Biochemist: The target is a bacterial DNA polymerase beta domain protein region: MNLPELTPAQKRLVEELCRRHFVRRLALFGSFARGEGREGSDVDLLVSFLEDREPGLLGLMALQEDLGEAFGRTVDLHTPEDLSRFFRDRVVREAVDLLGLVLR

The starting binder is an antibody Fv, with heavy (HC) and light (LC) chains each numbered sequentially: VH: QVQLQQSGTELKKPGASVKISCKATGYTLTGDYVEWIKQRPGHGLEWIGEIYPDDGSTNYNENFKGKATFTANTSSNTVYMQLSSLTSEDSAVYYCARSDDDDPNFYWGQGTLVTVSA VL: DIVMTQSQKFMSTSVGDRVSVTCKASQNIFNELAWYQEKPGQSPKTLIYSASNRASGVPDRFTGSASGTDFTLTITNVQSEDLAEYFCQQLAYYPSTFGGGTKLEIK

Modelled complex:
């Protein structure tokens, strides 16, 4: 299954979280990006930040928790640097942009 | 035939350092990453990190930052790992390994035993 | 860090049998998983990469499979030379991590 459509309220929450945390790009990868998700599947998100605005570990964990509340699902949030070199290029090619990153 | 030849067994006292070499024969190291792996009896395998010899860039497991340092000498087709401030916890077999980019099959060196004892 | 769990530390089997070694990832690793064989007195050897692809020179009696975060190395027609310790490793995220190993004994 594809990721369920976010309500307008959920979209506004995600956009505000991205603005507040200086997110340059938020993209979906993994099972939901391929249309293979299930009711209990986690949401795998790739995040990047504006230059020199990357959060520390605690800030990243806080964003992950807040996005989980917005999606109503467990969110696994990763940066491109978290991805191993064996995996990174595939994820970048497969990622599906969420909520129009250009709005930043 | 691809081979990684590691330096020999090291006997060290606590507080010393050691430098392990890993020399490639049968191919050049340029274009491939070299991985470093620790194996202690009863503790399994731990990834220490990797080095890209071409530009010297490294990626370390957080648990080994400050303990391990990787360097490369591309003219001698050799990479090195230095372990500092040795303790008994550093007694292990250390492997270098490289991946083949076209066939992701790791080629492991023969291992280097490091023993740290007073 | 991603925890790779091999819950079976030891397994015993006989020549000609089928045996399965299991490995569970603490989160989705997207089939970026390798299996290694370490025979006594020898360095590790790659058997499987990308969860199901056999490395060059590995007999077809070794197969890898995956279901979600559960990974399996299956050895059919077990041979005496399969006496070894078997490890999984995830290669999706830094730091790369290994399972604790499964020692296979052949009777």
């Amino acid at each position: 299954m594809n990721l369920p459509e976010l309500t307008p309220a959920q979209k506004r929450l995600v956009e505000e979280l991205c603005r507040r945390h200086f997110v340059r790009r938020l993209a979906l990868f993994g099972s939901f990006a391929r249309g293979e998700g299930r009711e209990g599947s986690d949401v795998d998100l790739l995040v990047s930040f504006l230059e020199d605005r990357e959060p520390g570990l605690l800030g990243l964990m806080a964003l992950q928790e807040d996005l989980g509340e917005a999606f109503g699902r467990t969110v696994d949030l990763h940066t491109p640097e978290d991805l191993s070199r064996f995996f990174r290029d595939r994820v970048v090619r497969e990622a599906v942009d969420l909520l129009g990153l250009v709005l930043r | 035939q691809v081979q990684l030849q590691q330096s020999g067994t090291e006997l060290k006292k606590p507080g010393a350092s050691v430098k392990i070499s890993c020399k490639a024969t049968g191919y050049t190291l340029t274009g491939d990453y070299v991985e470093w792996i620790k194996q202690r009896p009863g503790h399994g395998l731990e990834w220490i990190g990797e080095i890209y010899p071409d530009d010297g860039s490294t990626n370390y497991n957080e648990n080994f930052k400050g303990k391990a340092t990787f360097t490369a000498n591309t003219s001698s087709n050799t990479v090195y790992m230095q372990l500092s401030s040795l303790t008994s916890e550093d007694s292990a077999v250390y492997y270098c390994a490289r991946s083949d980019d076209d066939d992701p099959n790791f080629y492991w060196g023969q291992g280097t035993l490091v023993t740290v004892s007073a | 860090d991603i925890v790779m769990t091999q819950s079976q530390k030891f397994m015993s089997t006989s020549v000609g049998d089928r045996v399965s070694v299991t490995c569970k990832a603490s989160q989705n690793i997207f089939n970026e998983l390798a299996w290694y064989q370490e025979k006594p007195g020898q360095s590790p050897k790659t058997l499987i990469y990308s969860a199901s692809n056999r490395a060059s020179g590995v007999p077809d009696r070794f197969t890898g499979s995956a279901s979600g975060t559960d990974f399996t190395l299956t050895i059919t027609n077990v041979q005496s030379e399969d006496l070894a310790e078997y490890f999984c490793q995830q290669l999706a995220y830094y730091p790369s991590t290994f399972g604790g190993g499964t020692k296979l004994e052949i009777k």

How does it sit?

Structural biologist: Every structure and binding outcome here is a computed prediction, not a measurement. HC Y33, E35, E50 and S99 surround target R85, both glutamates forming salt bridges. LC residues 91 to 94 follow the target's 82 to 87 stretch, making backbone hydrogen bonds. LC F30, E32 and Y93 gather around target F87, and LC E32 also pairs with target R90.

Biochemist: How do you rate HC D100T with LC Q27L for binding?

Structural biologist: Beneficial, by prediction, so this mutant becomes the parent sequence. HC T100 gains a backbone hydrogen bond to target R85, where the aspartate had no lasting contact. LC L27 gives up a hydrogen bond to target H78, and HC S99 and F106 ease off target F86. These mixed changes don't clearly explain the gain.

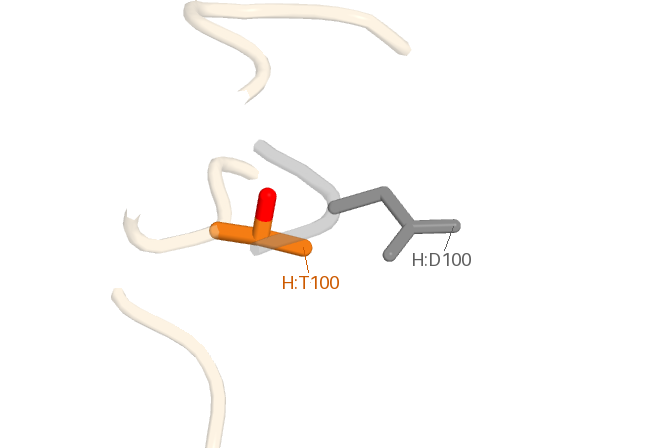
HC D100T, with the old side chain gray and the new orange; target residues, blue in close-ups, are too distant to appear here. Only one of the repeated predictions is pictured each time, with dashes for its possible hydrogen bonds; the description keeps to bonds found in a majority of the models.

Biochemist: How should HC P104F with LC N28D rank against the parent sequence?

Structural biologist: Below it in predicted binding, so neither stays. Either residue at HC 104 rests against target F86. LC N28 only grazes target D44, but aspartate puts a like charge beside it, probably causing repulsion. LC Y93 also loses its packing against target F87.

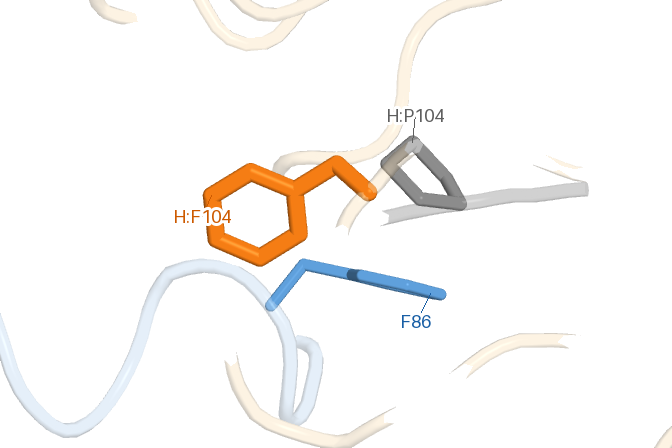
HC P104F beside target F86, with the old binder laid onto the new pose.

Biochemist: Briefly, how does LC N28R with LC Y93Q change binding?

Structural biologist: It severely erodes predicted binding, and both are dropped. The mutant cannot be placed reliably, so its contacts are unknown. Losing the tyrosine ring that lies against target H78, D82, L83 and F87 is a plausible cause, though the arginine may contribute.

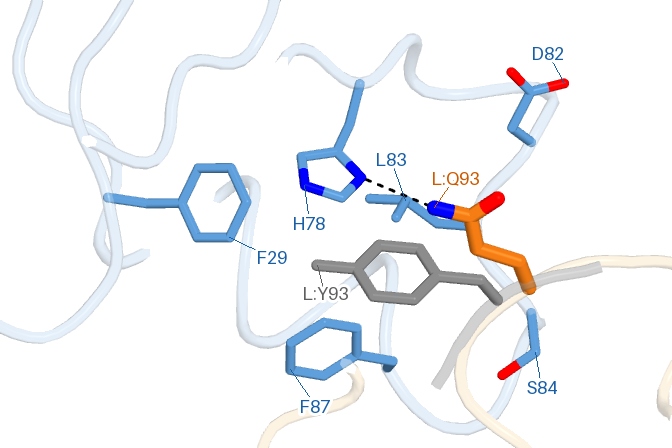
LC Y93Q with target H78, D82, L83 and F87.

Biochemist: Is HC S99I with LC F30W an upgrade or a downgrade?

Structural biologist: A large predicted downgrade, so the parent sequence stands. No dependable pose emerges. In the parent sequence, HC S99 brushes target R85 and F86, while LC F30 fits against target F29, G30, D44 and F87. Both replacements add bulk, so either might crowd its site.

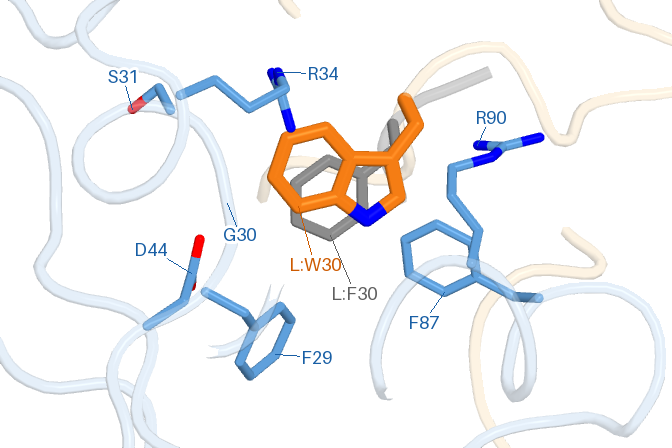
LC F30W among target F29, G30, D44, F87 and R90.

Biochemist: Is LC F30H going to bind worse, or better?

Structural biologist: Far better, the prediction says, and it joins the parent sequence. Histidine keeps the packing against target F29, D44 and F87, lets go of G30, and restores a backbone hydrogen bond to R90 seen in the starting design. A smaller, polar ring probably suits a site mixing aromatic and charged groups.

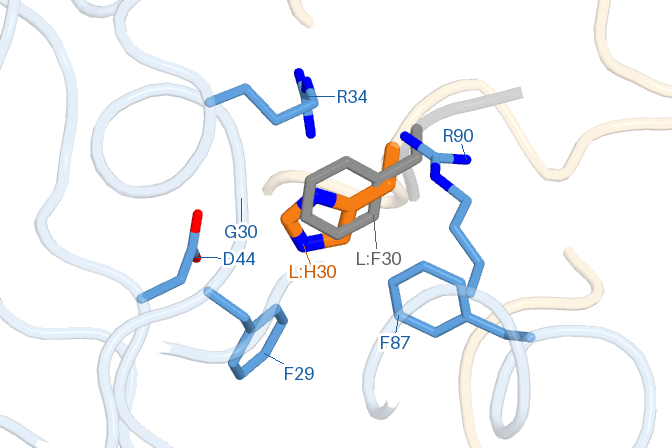
LC F30H among target F29, G30, D44, F87 and R90.

Biochemist: What is the expected affinity change for HC E35R?

Structural biologist: A large predicted decrease, so glutamate stays. HC E35 forms a salt bridge with target R85, and the replacement would set one positive charge against another. Repulsion is the likely explanation, although this mutant yields no trustworthy complex to inspect.

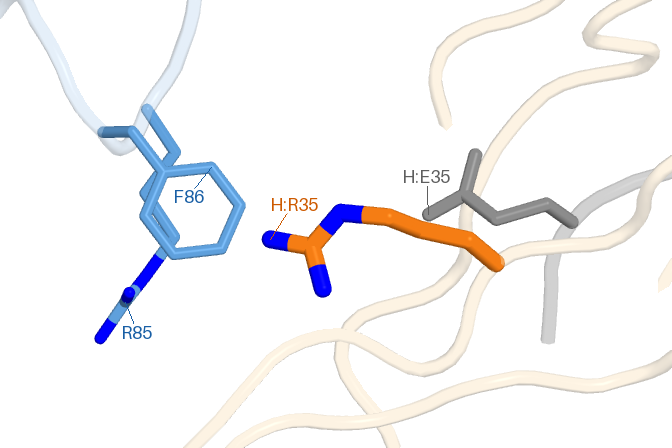
HC E35R with target R85 and F86.

Biochemist: How do you rate LC N28G with LC Y94F?

Structural biologist: Harmful to predicted binding, and neither is kept. LC F94 retains the backbone hydrogen bond with target D82 and the packing against L83 and S84, but lacks the hydroxyl that reaches R85's backbone. Glycine loses faint contacts with target D44 and D76 and may loosen its loop. Either replacement could be responsible.

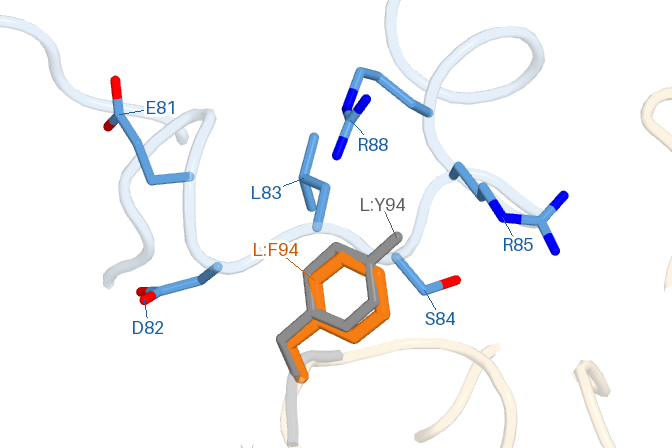
LC Y94F beside target D82, L83, S84 and R85.

Biochemist: Where does LC Y93V rank against the parent sequence?

Structural biologist: Far below it in modelled binding, so it is discarded. Tyrosine spans target H78, D82, L83 and F87, whereas valine merely skims H78, D82 and S84. This lone replacement shows that the position matters, presumably because a short, branched side chain cannot cover so broad a surface.

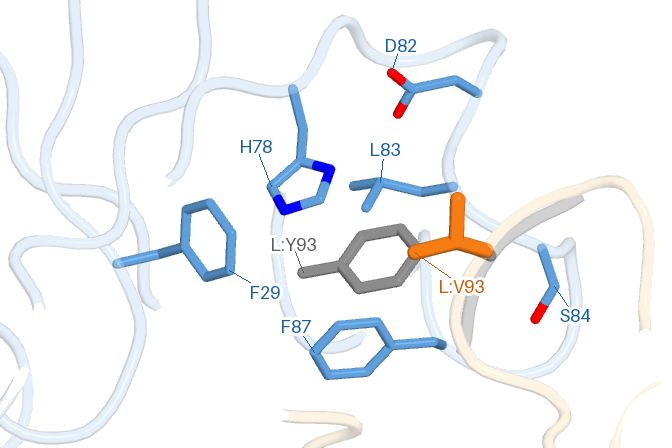
LC Y93V with target H78, D82, L83, S84 and F87.

Biochemist: What does LC E32S with LC Y93L do to binding?

Structural biologist: It sharply erodes computed binding, and the parent sequence is unchanged. Serine trades the salt bridge with target R90 for a hydrogen bond, and leucine still meets target H78, D82 and L83. Both lose contact with target F87, which may account for much of the damage.

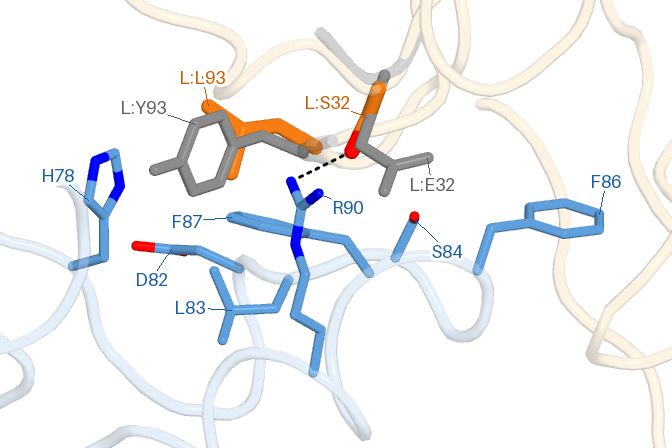
LC Y93L and LC E32S with target H78, D82, L83, F87 and R90.

Biochemist: HC E35D with LC Y93F: upgrade or downgrade?

Structural biologist: A predicted upgrade, and both enter the parent sequence. The shorter acid still pairs with target R85. Phenylalanine covers target H78, D82, L83 and F87 as tyrosine does, so that hydroxyl looks dispensable. Elsewhere, LC N28 gains a hydrogen bond to target D44, while HC T100 loses its backbone bond to target R85. Neither replacement can be credited alone.

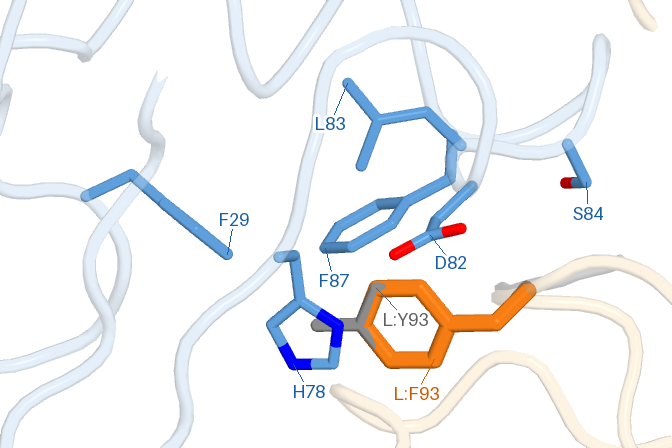
LC Y93F with target H78, D82, L83 and F87.

Biochemist: Will HC D35E with LC F93D bind worse, or better?

Structural biologist: Far worse, by prediction, so neither is adopted. The mutant has no convincing placement. Glutamate at HC 35 serves in earlier parent sequences, so suspicion falls on LC D93, which removes the ring and would bring a negative charge near target D82.

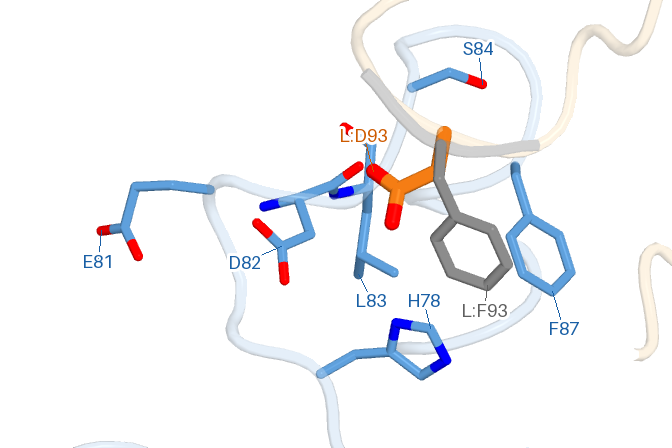
LC F93D laid onto the earlier design's pose, with target H78, D82, L83 and F87.

Biochemist: What affinity change is expected from HC Y33Q with LC F93S?

Structural biologist: A steep computed decrease, and both are set aside. Two rings disappear, one lying against target R85 and the other against target H78, D82, L83 and F87. Lost packing is a reasonable guess, but the pose is too uncertain to show new contacts.

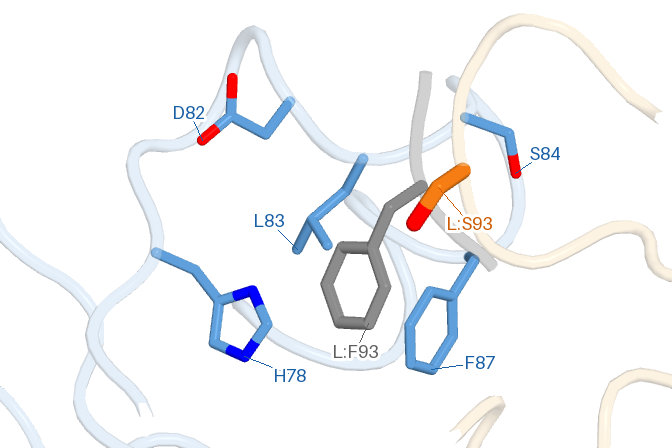
LC F93S with target H78, D82, L83 and F87.

Biochemist: How would you rate HC D103E?

Structural biologist: Most likely neutral for predicted binding, so aspartate remains. It only grazes target F86, and glutamate makes no lasting contact. HC F106, back against target F86 in the parent sequence, slips off without evident cost. Keeping the same charge at the interface's edge seems to change little.

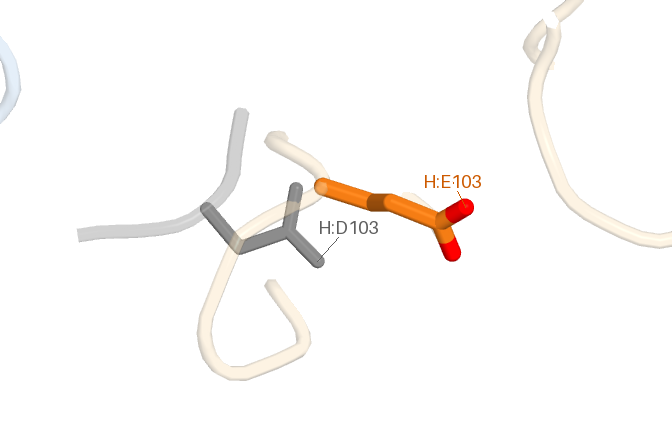
HC D103E, with no target residue near enough to draw.

Biochemist: How does HC Y33V with LC Y94D rank?

Structural biologist: Below the parent sequence in predicted binding, so neither carries forward. Valine still touches target R85. LC D94 keeps the backbone bond with target D82 and the contact with S84, but loses L83 and the bond to R85's backbone. LC N28 also loses its bond to target D44. The contacts implicate LC 94 more, without isolating it.

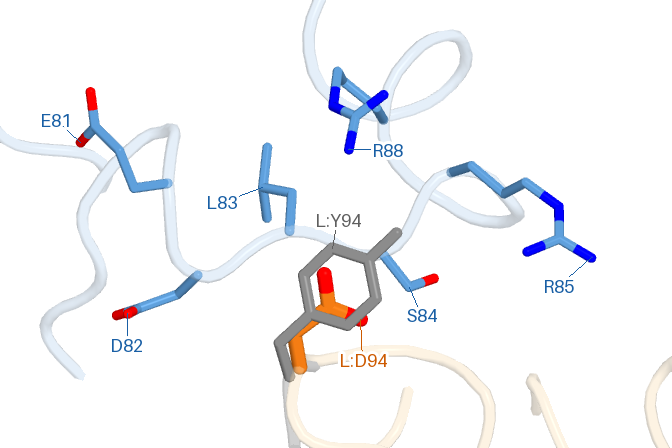
LC Y94D beside target D82, L83, S84 and R85.

Biochemist: How does HC D35R with LC F93L change binding?

Structural biologist: It greatly weakens modelled binding, and both are rejected. Target R85 loses its salt bridges to HC 35 and HC E50 and its hydrogen bond to HC S99, meeting HC Y52, D55 and S57 instead. The incoming positive charge seems to drive it out. Leucine again misses target F87, and HC F106 leaves target F86.

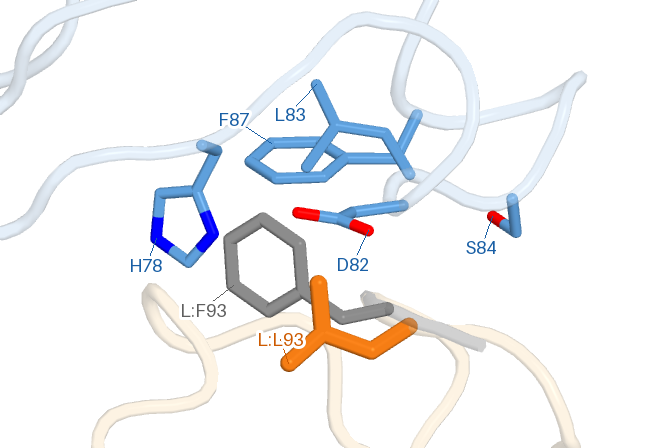
LC F93L with target H78, D82, L83 and F87.

Biochemist: Is HC Y33H an upgrade or a downgrade?

Structural biologist: Neither; it is a predicted sideways move, and tyrosine stays. Histidine also lies against target R85, suggesting that either flat ring can serve. HC D102 comes near the like-charged target D89, with no apparent net penalty.

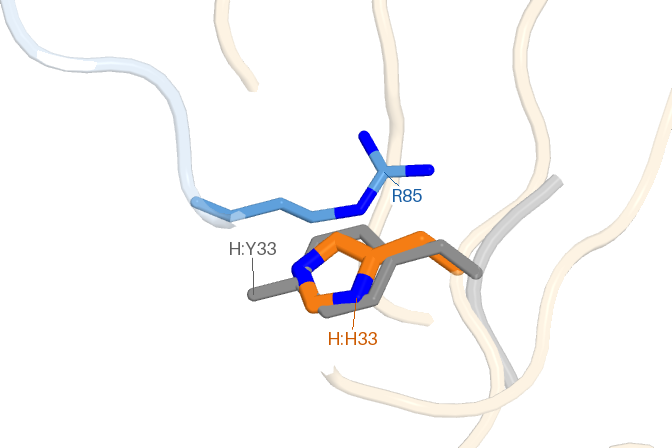
HC Y33H beside target R85.

Biochemist: Which design comes out best overall?

Structural biologist: The one carrying HC E35D and D100T with LC Q27L, F30H and Y93F. It is predicted to bind far better than the start, with a confidently modelled interface: VH: QVQLQQSGTELKKPGASVKISCKATGYTLTGDYVDWIKQRPGHGLEWIGEIYPDDGSTNYNENFKGKATFTANTSSNTVYMQLSSLTSEDSAVYYCARSTDDDPNFYWGQGTLVTVSA VL: DIVMTQSQKFMSTSVGDRVSVTCKASLNIHNELAWYQEKPGQSPKTLIYSASNRASGVPDRFTGSASGTDFTLTITNVQSEDLAEYFCQQLAFYPSTFGGGTKLEIK

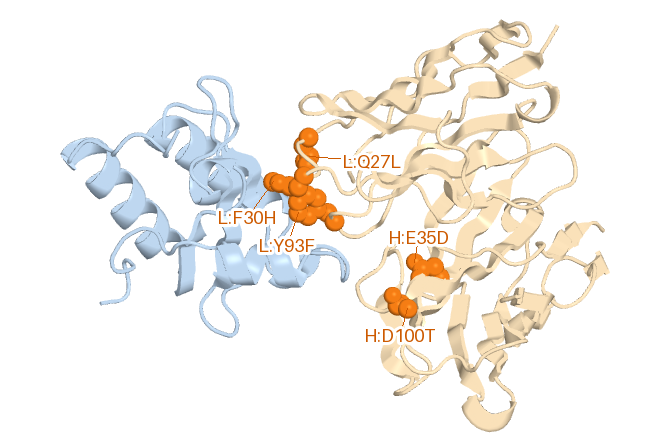
The final complex, with the target pale blue, the binder pale orange and side chains that differ from the start as orange spheres.

Biochemist: So what does this target want from a binder?

Structural biologist: The predictions favor an acidic pocket for target R85, built from aspartate or glutamate at HC 35 together with HC E50, a hydrogen bond from HC S99, and tyrosine or histidine at HC 33. HC P104 and F106 cover neighboring target F86.

On the LC, they favor phenylalanine or tyrosine at 93, broad enough to reach from target H78 to F87, and histidine at 30, the only replacement to help by itself. Glutamate at LC 32 for target R90 and tyrosine at LC 94 for target R85's backbone also look worth keeping, though that evidence comes from paired replacements.

They disfavor arginine at HC 35 and every nonaromatic residue tried at LC 93. Less certainly, they argue against an acid at LC 28 beside target D44, and against extra bulk at LC 30 or HC 99.